Q: What is the target, and where is its site?

A: It is a DUF4440 domain-containing protein from Pseudomonadota. The site spans largely hydrophobic strands, neighbouring helices and loops.

Q: Here is the target sequence: MDDRQTIVRANVLKAAVEDLLNNRQLSVEEAMDRHFSPDFRQCTNGFREDRTAVSERIVQLREDLQHATFVVRDEFCCGNRYAQRHTIALAMRHGPALALNVYVFAERDADGRFLWIDEAVHPAAVA

The starting antibody Fv is: VH: EVQLVQSGAEVKKPGASVKVSCKASGYNMIYRQLSWVRQAPGQRLEWMGYIDPKDEDTKYNEKFTGRVTITRDTSASTAYMELSSLRSEDTAVYYCARGRPLLFPPFGNILVYWGQGTLVTVSS VL: DIQMTQSPSSLSASVGDRVTITCRASQDIQYAINWYQQKPGKAPKLLLYYAIYLRSGVPSRFSGSGSGTDYTLTISSLQPEDFATYFCQQGLTPPLTFGGGTKVEIK

Predicted complex (target, then binder):
Amino acid sequence: MDDRQTIVRANVLKAAVEDLLNNRQLSVEEAMDRHFSPDFRQCTNGFREDRTAVSERIVQLREDLQHATFVVRDEFCCGNRYAQRHTIALAMRHGPALALNVYVFAERDADGRFLWIDEAVHPAAVA
Amino acid sequence: EVQLVQSGAEVKKPGASVKVSCKASGYNMIYRQLSWVRQAPGQRLEWMGYIDPKDEDTKYNEKFTGRVTITRDTSASTAYMELSSLRSEDTAVYYCARGRPLLFPPFGNILVYWGQGTLVTVSS
Amino acid sequence: DIQMTQSPSSLSASVGDRVTITCRASQDIQYAINWYQQKPGKAPKLLLYYAIYLRSGVPSRFSGSGSGTDYTLTISSLQPEDFATYFCQQGLTPPLTFGGGTKVEIK
């Protein structure tokens, strides 16, 4: 019996990040509510944040960010489990540009919202 | 243009206190960390602490805990560092520097803009 | 606290030389290293952040590299205006800590 279809869902995390960083018609909390569980937690390079800490950090980022360019390199889903790899470039209003390579493991709830994200982040070359 | 302009040089006696000001322009002080860093003659830079956008989120280097207080007056766009119970080894140039908020932990704390420095001389 | 060990403490070089300055952190700092230039009587100036990124306006002869505990600042072709002291700084966790500095003197 084969009931383990893997569905590649294009741009799931990209859509979330676009709403958080580029879609200025949404508040950060509205973007968070759309894509993330009320109990969302994030771990980046071993540093843990709850939903409130992530939201506050994104609010602060929006003040300095001009535009984020998000390029999906790989994306896989299996049931509620999610894996993704991307490059993100941040054009900053008042500082140097930044680029990162990001490797993601996550789980989503039945509504498709992220329950947790565990990610590794490295610097990338800025073109 | 972001600028940090500090108060002038001070001469103090041992046991006194000093309060150095840092007036910020070109940004809103509530959106960025501000750090204080000192440099004794011929020595490395030494981080003293910062004030986070939330008032209760000051963090101090334990070397100075009990003697250093960092505050800000947002309406005057001015931050302050007060160092009490001064000793001769507190003779240094004191800098304010604007931090960058963490986007993700890998960015860390970056000191992008620096004040011109304030020489504090402690002598009898 | 994360200790930063910087070497050499000083060096003399000619205009056009390649200069390499190293910092070793007492633990993995995950690229959270910044480099500053300080000229006598002046405040430090940020040159590089997050190991490899140049601040706007910094000449391309400056570059950074490294990972984990070991990081390097390179000046590919030393210029007369590069006479200064250079400091590394870890920004991973407070207390923020600086290297001891490298004084670059031009022959």
């Amino acid at each position: 019996m084969d009931d383990r279809q893997t569905i590649v869902r294009a741009n799931v995390l990209k859509a979330a990040v676009e709403d958080l960083l580029n879609n200025r018609q949404l508040s950060v909390e509205e973007a968070m509510d759309r894509h993330f569980s009320p109990d969302f937690r994030q771990c980046t390079n071993g540093f843990r944040e709850d939903r409130t800490a992530v939201s506050e950090r994104i609010v602060q980022l929006r003040e300095d960010l001009q535009h984020a360019t998000f390029v999906v390199r790989d994306e896989f889903c299996c049931g509620n489990r999610y894996a993704q790899r991307h490059t993100i470039a941040l054009a900053m209003r008042h500082g140097p540009a930044l680029a990162l390579n990001v490797y993601v493991f996550a789980e989503r709830d039945a509504d498709g919202r992220f329950l947790w994200i565990d990610e590794a982040v490295h610097p990338a070359a800025v073109a | 243009e972001v600028q940090l302009v500090q108060s002038g040089a001070e001469v103090k006696k041992p046991g006194a206190s000093v309060k150095v000001s840092c007036k910020a322009s070109g940004y809103n002080m509530i959106y960025r960390q501000l750090s204080w860093v000192r440099q004794a003659p011929g020595q490395r830079l030494e981080w003293m602490g910062y004030i986070d956008p939330k008032d209760e989120d000051t963090k101090y280097n334990e070397k100075f805990t009990g003697r250093v207080t960092i505050t800000r007056d947002t309406s005057a766009s001015t931050a302050y560092m007060e160092l009490s119970s001064l000793r001769s080894e507190d003779t240094a140039v004191y800098y304010c520097a604007r931090g960058r908020p963490l986007l993700f932990p890998p960015f860390g704390n970056i000191l992008v803009y620096w004040g011109q420095g304030t020489l504090v001389t402690v002598s009898s | 606290d994360i200790q930063m060990t910087q070497s050499p403490s000083s060096l003399s070089a000619s205009v056009g030389d390649r200069v390499t300055i190293t910092c070793r952190a007492s633990q993995d700092i995950q690229y959270a290293i910044n480099w500053y230039q300080q000229k006598p009587g002046k405040a430090p100036k940020l040159l590089l952040y997050y190991a490899i990124y140049l601040r706007s306006g910094v000449p391309s002869r400056f570059s950074g590299s490294g990972s984990g505990t070991d990081y390097t600042l390179t000046i590919s072709s030393l210029q007369p205006e590069d006479f200064a002291t250079y400091f590394c700084q870890q920004g991973l966790t407070p207390p923020l800590t600086f290297g001891g500095g490298t004084k670059v003197e031009i022959k």

How are changes assessed?

A: Every structure, and every verdict on binding, is computed rather than measured. Each candidate is compared with the incumbent, the best design so far. Numbering is sequential along each chain.

Q: What does light-chain Y53→F do in CDR-L2?

A: Predicted affinity increases, and the change stays. The starting design has no reliable pose, whereas here the phenylalanine rests against target L98, A99, P123 and V126. Shedding the hydroxyl probably suits this nonpolar patch.

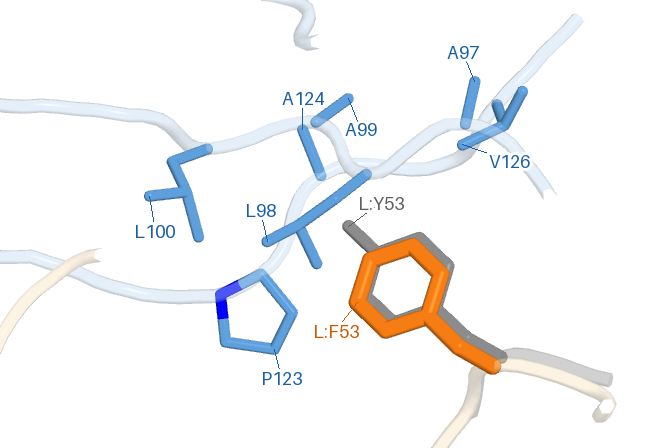
Light-chain Y53→F near target L98, A99 and P123, with the old side chain gray, the new one orange and target residues blue. These views use one predicted model apiece and draw its polar contacts as dashes; a bond that most other predictions lack is treated as absent in the text.

Q: And heavy-chain F104→W, in CDR-H3?

A: Computed binding goes up, so it is kept. Tryptophan retains phenylalanine's contacts with target I88 and L90 and also reaches I58 and L61, apparently filling more of the hydrophobic space between strand and helix.

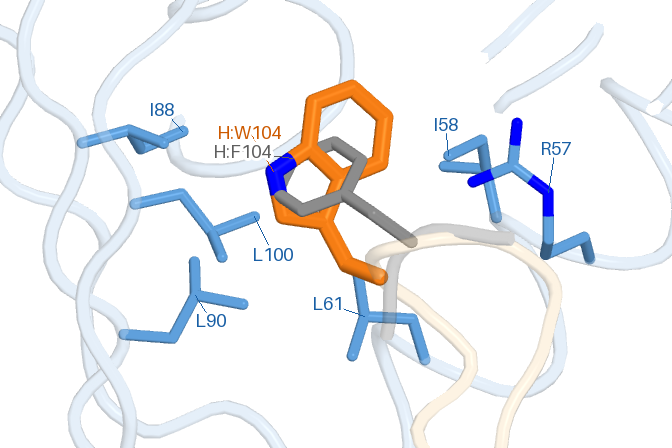
Heavy-chain F104→W beside target I58, L61, I88 and L90.

Q: What about heavy-chain R100→Q/W104→S, in that loop?

A: The modelled interaction gets weaker, and the incumbent stands. Arginine's salt bridge to target D64 gives way to a hydrogen bond and packing against P96. Serine abandons tryptophan's hydrophobic contacts, only grazing target T44 and R57. Losing either charge or bulk could be responsible.

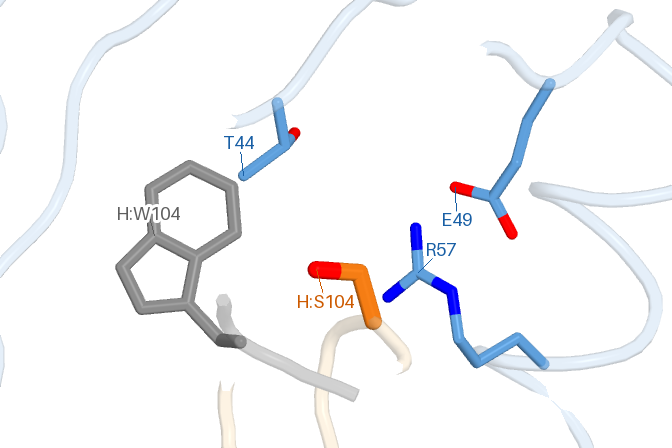
Heavy-chain W104→S with target T44, E49 and R57.

Q: How does heavy-chain W104→Y/P105→I fare?

A: It is predicted to bind better and becomes the incumbent. Tyrosine gives up target I58, keeps L61, I88 and L90, and adds L21, L100 and a backbone hydrogen bond with R57. Isoleucine keeps proline's contact with target V121 but not L100. The ring may fit more snugly, though neither change is isolated.

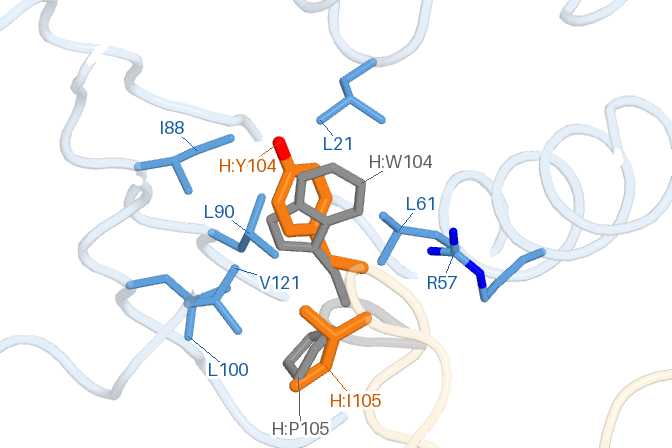
Heavy-chain W104→Y/P105→I among target L21, R57, I88, L100 and V121.

Q: What follows from heavy-chain I105→E with light-chain I52→M, in CDR-L2?

A: Predicted affinity decreases sharply, and both are dropped. The heavy-chain isoleucine touches target V121 and the light-chain one P123, but the candidate has no dependable pose. Putting a charge against nonpolar surface is a plausible cause, although methionine may contribute.

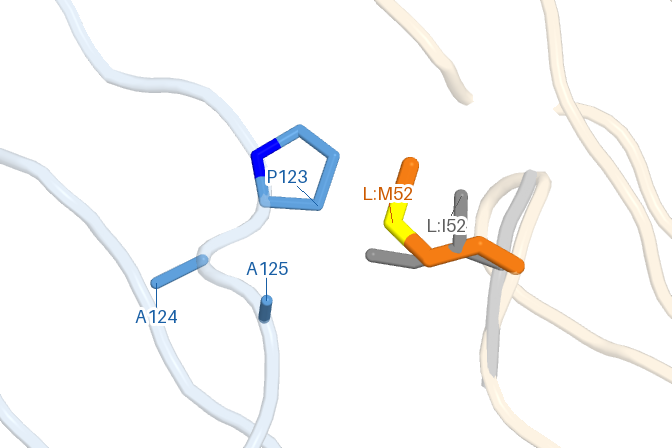
Light-chain I52→M near target P123, A124 and A125.

Q: And heavy-chain L103→G/F107→Q, both in CDR-H3?

A: Computed binding goes down, so neither stays. Glycine preserves the backbone hydrogen bond with target R57 but loses leucine's packing against Q60 and L61. Glutamine trades phenylalanine's contacts with target N45 and F47 for a hydrogen bond to the T44 backbone, perhaps poor compensation for the lost packing.

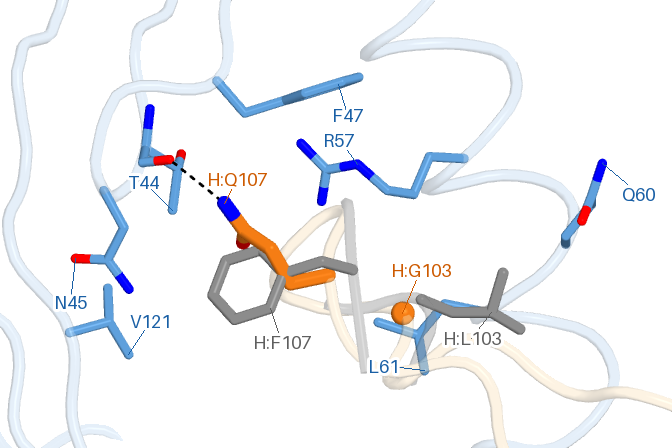
Heavy-chain L103→G/F107→Q with target T44, N45, F47, Q60 and L61.

Q: What about light-chain Y49→V/Y50→K, where the framework meets CDR-L2?

A: This candidate is predicted to bind far worse and is discarded. Light-chain Y49 lies against target P96 and A97, hydrogen-bonding to the latter's backbone, while its neighbour covers L98, L100 and P123. Without the rings, no convincing pose emerges. Valine is probably too short, or lysine too polar, or both.

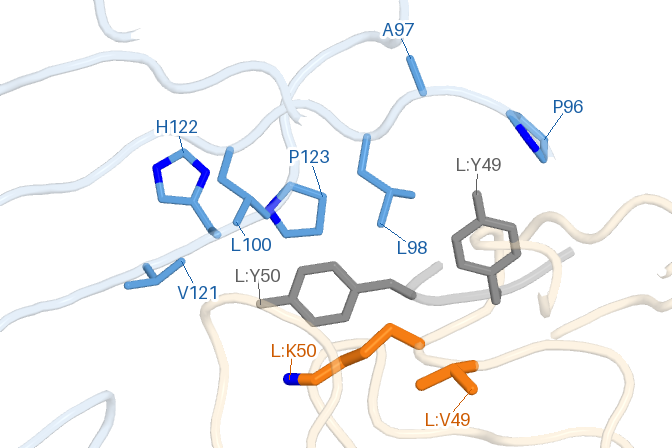
Light-chain Y49→V/Y50→K beside target P96, A97, L98, L100 and P123.

Q: Does light-chain S56→D, in CDR-L2, matter?

A: Predicted affinity is essentially unchanged, and serine remains. Neither residue touches the target consistently, so the charge presumably faces solvent.

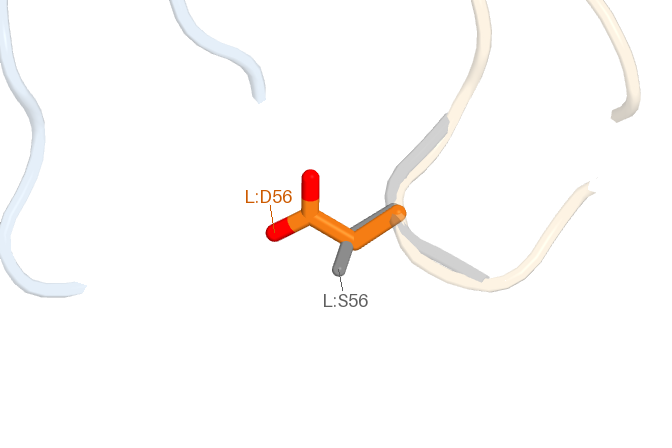
Light-chain S56→D, with no target residue close enough to draw.

Q: How about heavy-chain L103→G with light-chain T93→Y, in CDR-L3?

A: Computed binding holds about level, leaving the incumbent in place. Glycine again keeps the backbone bond with target R57 while losing Q60 and L61. Tyrosine, like threonine, contacts target F47. Either the leucine is dispensable here or tyrosine offsets its loss.

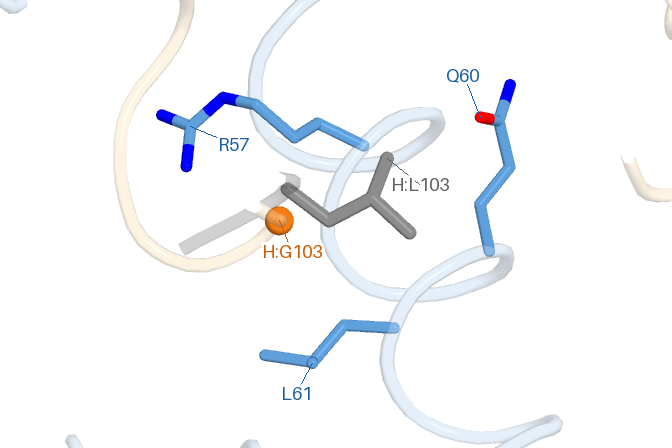
Heavy-chain L103→G near target R57, Q60 and L61.

Q: And heavy-chain Y31→W, in CDR-H1, with light-chain Y50→F?

A: The modelled interaction gets stronger, and both carry forward. The heavy-chain tyrosine only brushes target Q60 and E63, and tryptophan makes no lasting contact. The light-chain ring still covers target L98, L100 and P123. These contacts don't explain the gain, which may be indirect: heavy-chain Y27 now meets target H94, and heavy-chain R32 hydrogen-bonds to target Q60.

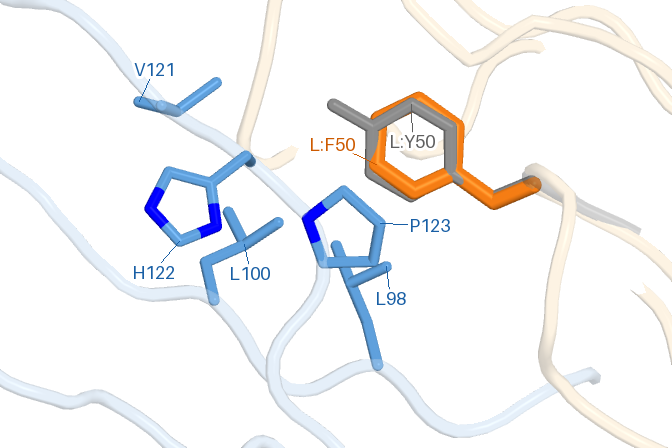
Light-chain Y50→F beside target L98, L100 and P123.

Q: What does heavy-chain L102→S/I105→G do in CDR-H3?

A: Computed binding goes down steeply, so the incumbent stays. Leucine's contact with target L98 disappears, as does isoleucine's, which in this incumbent is with T44. The small replacements merely skim target R57, glycine also E49, and the pose moves. Lost bulk or a floppier loop could explain it.

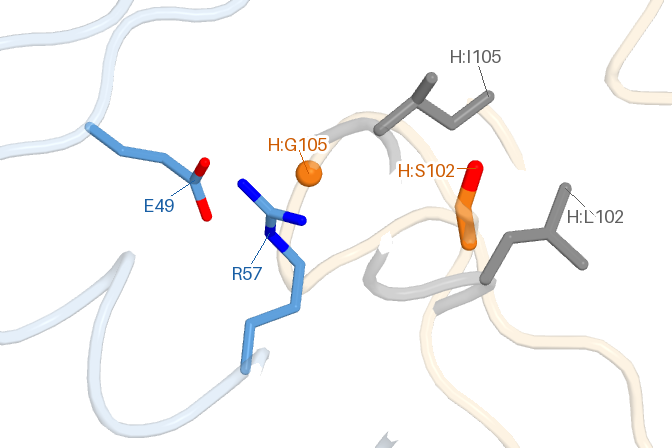
Heavy-chain L102→S/I105→G with target E49 and R57.

Q: And heavy-chain P106→V alone, in the same loop?

A: Predicted affinity decreases greatly, and proline is retained. It nestles among target T44, F47, E49 and R57, whereas valine keeps T44 and F47 and adds N45. The binder repositions, and heavy-chain L102 loses target L98. Proline's rigid ring likely holds the loop in shape.

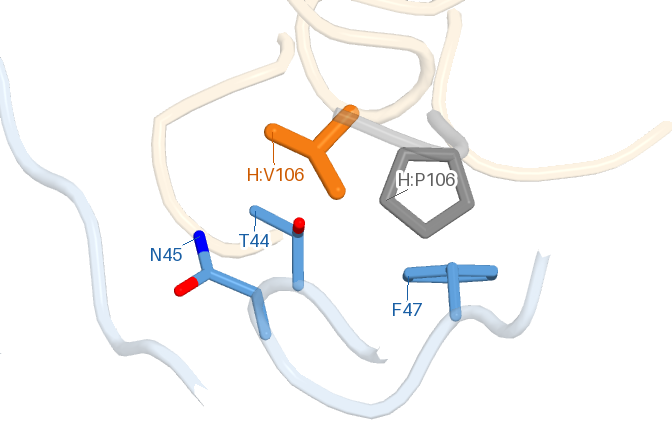
Heavy-chain P106→V near target T44, N45 and F47.

Q: What about heavy-chain I110→T, in CDR-H3, with light-chain F53→K?

A: The modelled interaction gets much weaker, and the pair is dropped. Threonine loses isoleucine's contact with target P96. In an altered pose, lysine forms a salt bridge with target D64, away from phenylalanine's patch of L98, A99, P123 and A124. The ion pair seemingly cannot replace the hydrophobic packing.

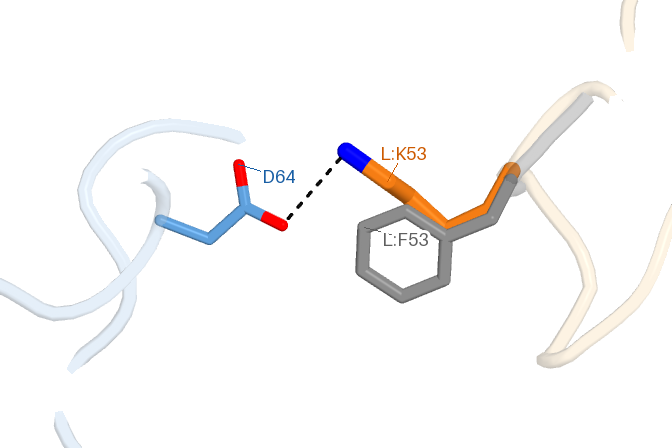
Light-chain F53→K with target D64.

Q: How does heavy-chain L103→Y fare with light-chain Y31→A, in CDR-L1?

A: It is predicted to bind worse and is set aside. The new tyrosine keeps leucine's contacts, adding target M92 and a hydrogen bond to D64. Alanine keeps target P123 but loses H122. The pose shifts, and heavy-chain Y104 leaves target L21, so local gains may be outweighed elsewhere.

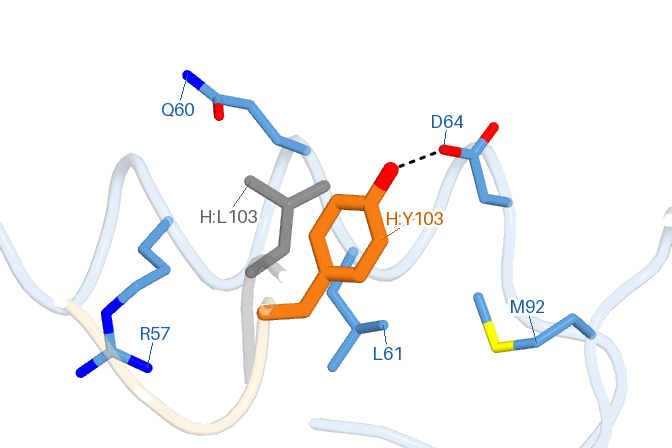
Heavy-chain L103→Y among target R57, Q60, L61, D64 and M92.

Q: And heavy-chain R32→Y, in CDR-H1, with heavy-chain L103→G?

A: Computed binding goes down a long way, and neither is adopted. Tyrosine loses arginine's hydrogen bond and packing with target Q60. Glycine, in a displaced pose, only grazes target R57 and L61. Since glycine was tolerated in an earlier pairing, losing arginine may matter more, or removing both contacts with target Q60 may be too much.

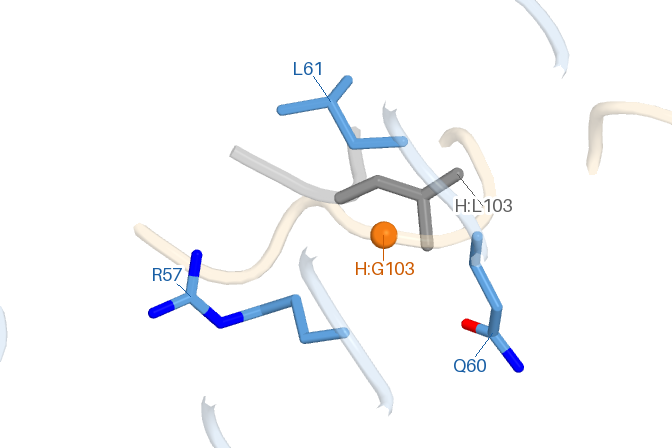
Heavy-chain L103→G beside target R57, Q60 and L61.

Q: Which design is best overall?

A: The one carrying heavy-chain Y31→W/F104→Y/P105→I and light-chain Y50→F/Y53→F. It has a confidently modelled interface and is predicted to bind far better than the start.

Its sequence is: VH: EVQLVQSGAEVKKPGASVKVSCKASGYNMIWRQLSWVRQAPGQRLEWMGYIDPKDEDTKYNEKFTGRVTITRDTSASTAYMELSSLRSEDTAVYYCARGRPLLYIPFGNILVYWGQGTLVTVSS VL: DIQMTQSPSSLSASVGDRVTITCRASQDIQYAINWYQQKPGKAPKLLLYFAIFLRSGVPSRFSGSGSGTDYTLTISSLQPEDFATYFCQQGLTPPLTFGGGTKVEIK

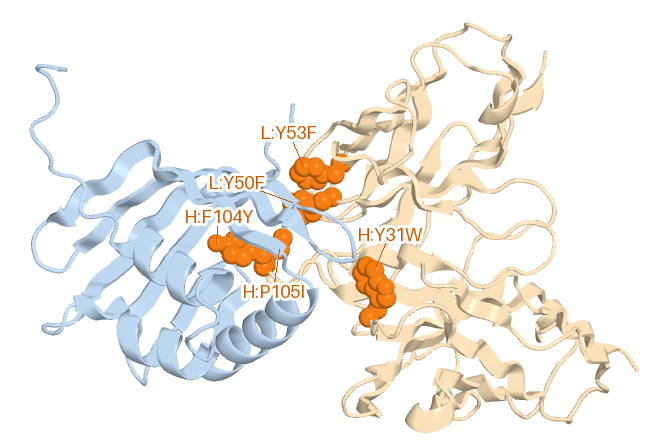
The final complex, with the target pale blue, the binder pale orange and side chains differing from the start as orange spheres.

Q: What does this target want from a binder?

A: The predictions favor a hydrophobic, well-shaped CDR-H3. Heavy-chain 104 wants a large aromatic against target L21, L61, I88, L90 and L100, and heavy-chain 106 wants proline beside target T44 and F47. Nonpolar residues seem to suit heavy-chain 102, 105, 107 and 110, though that evidence comes from paired changes.

On the light chain, they favor rings at 49, 50 and 53 over target P96 to L100 and P123, with phenylalanine ahead of tyrosine at 53. Heavy-chain R32 and R100 appear worth keeping as polar partners for target Q60 and D64.

They argue against shrinking the central side chains, placing charges on the hydrophobic patches, or accepting a new polar contact at the cost of the surrounding packing.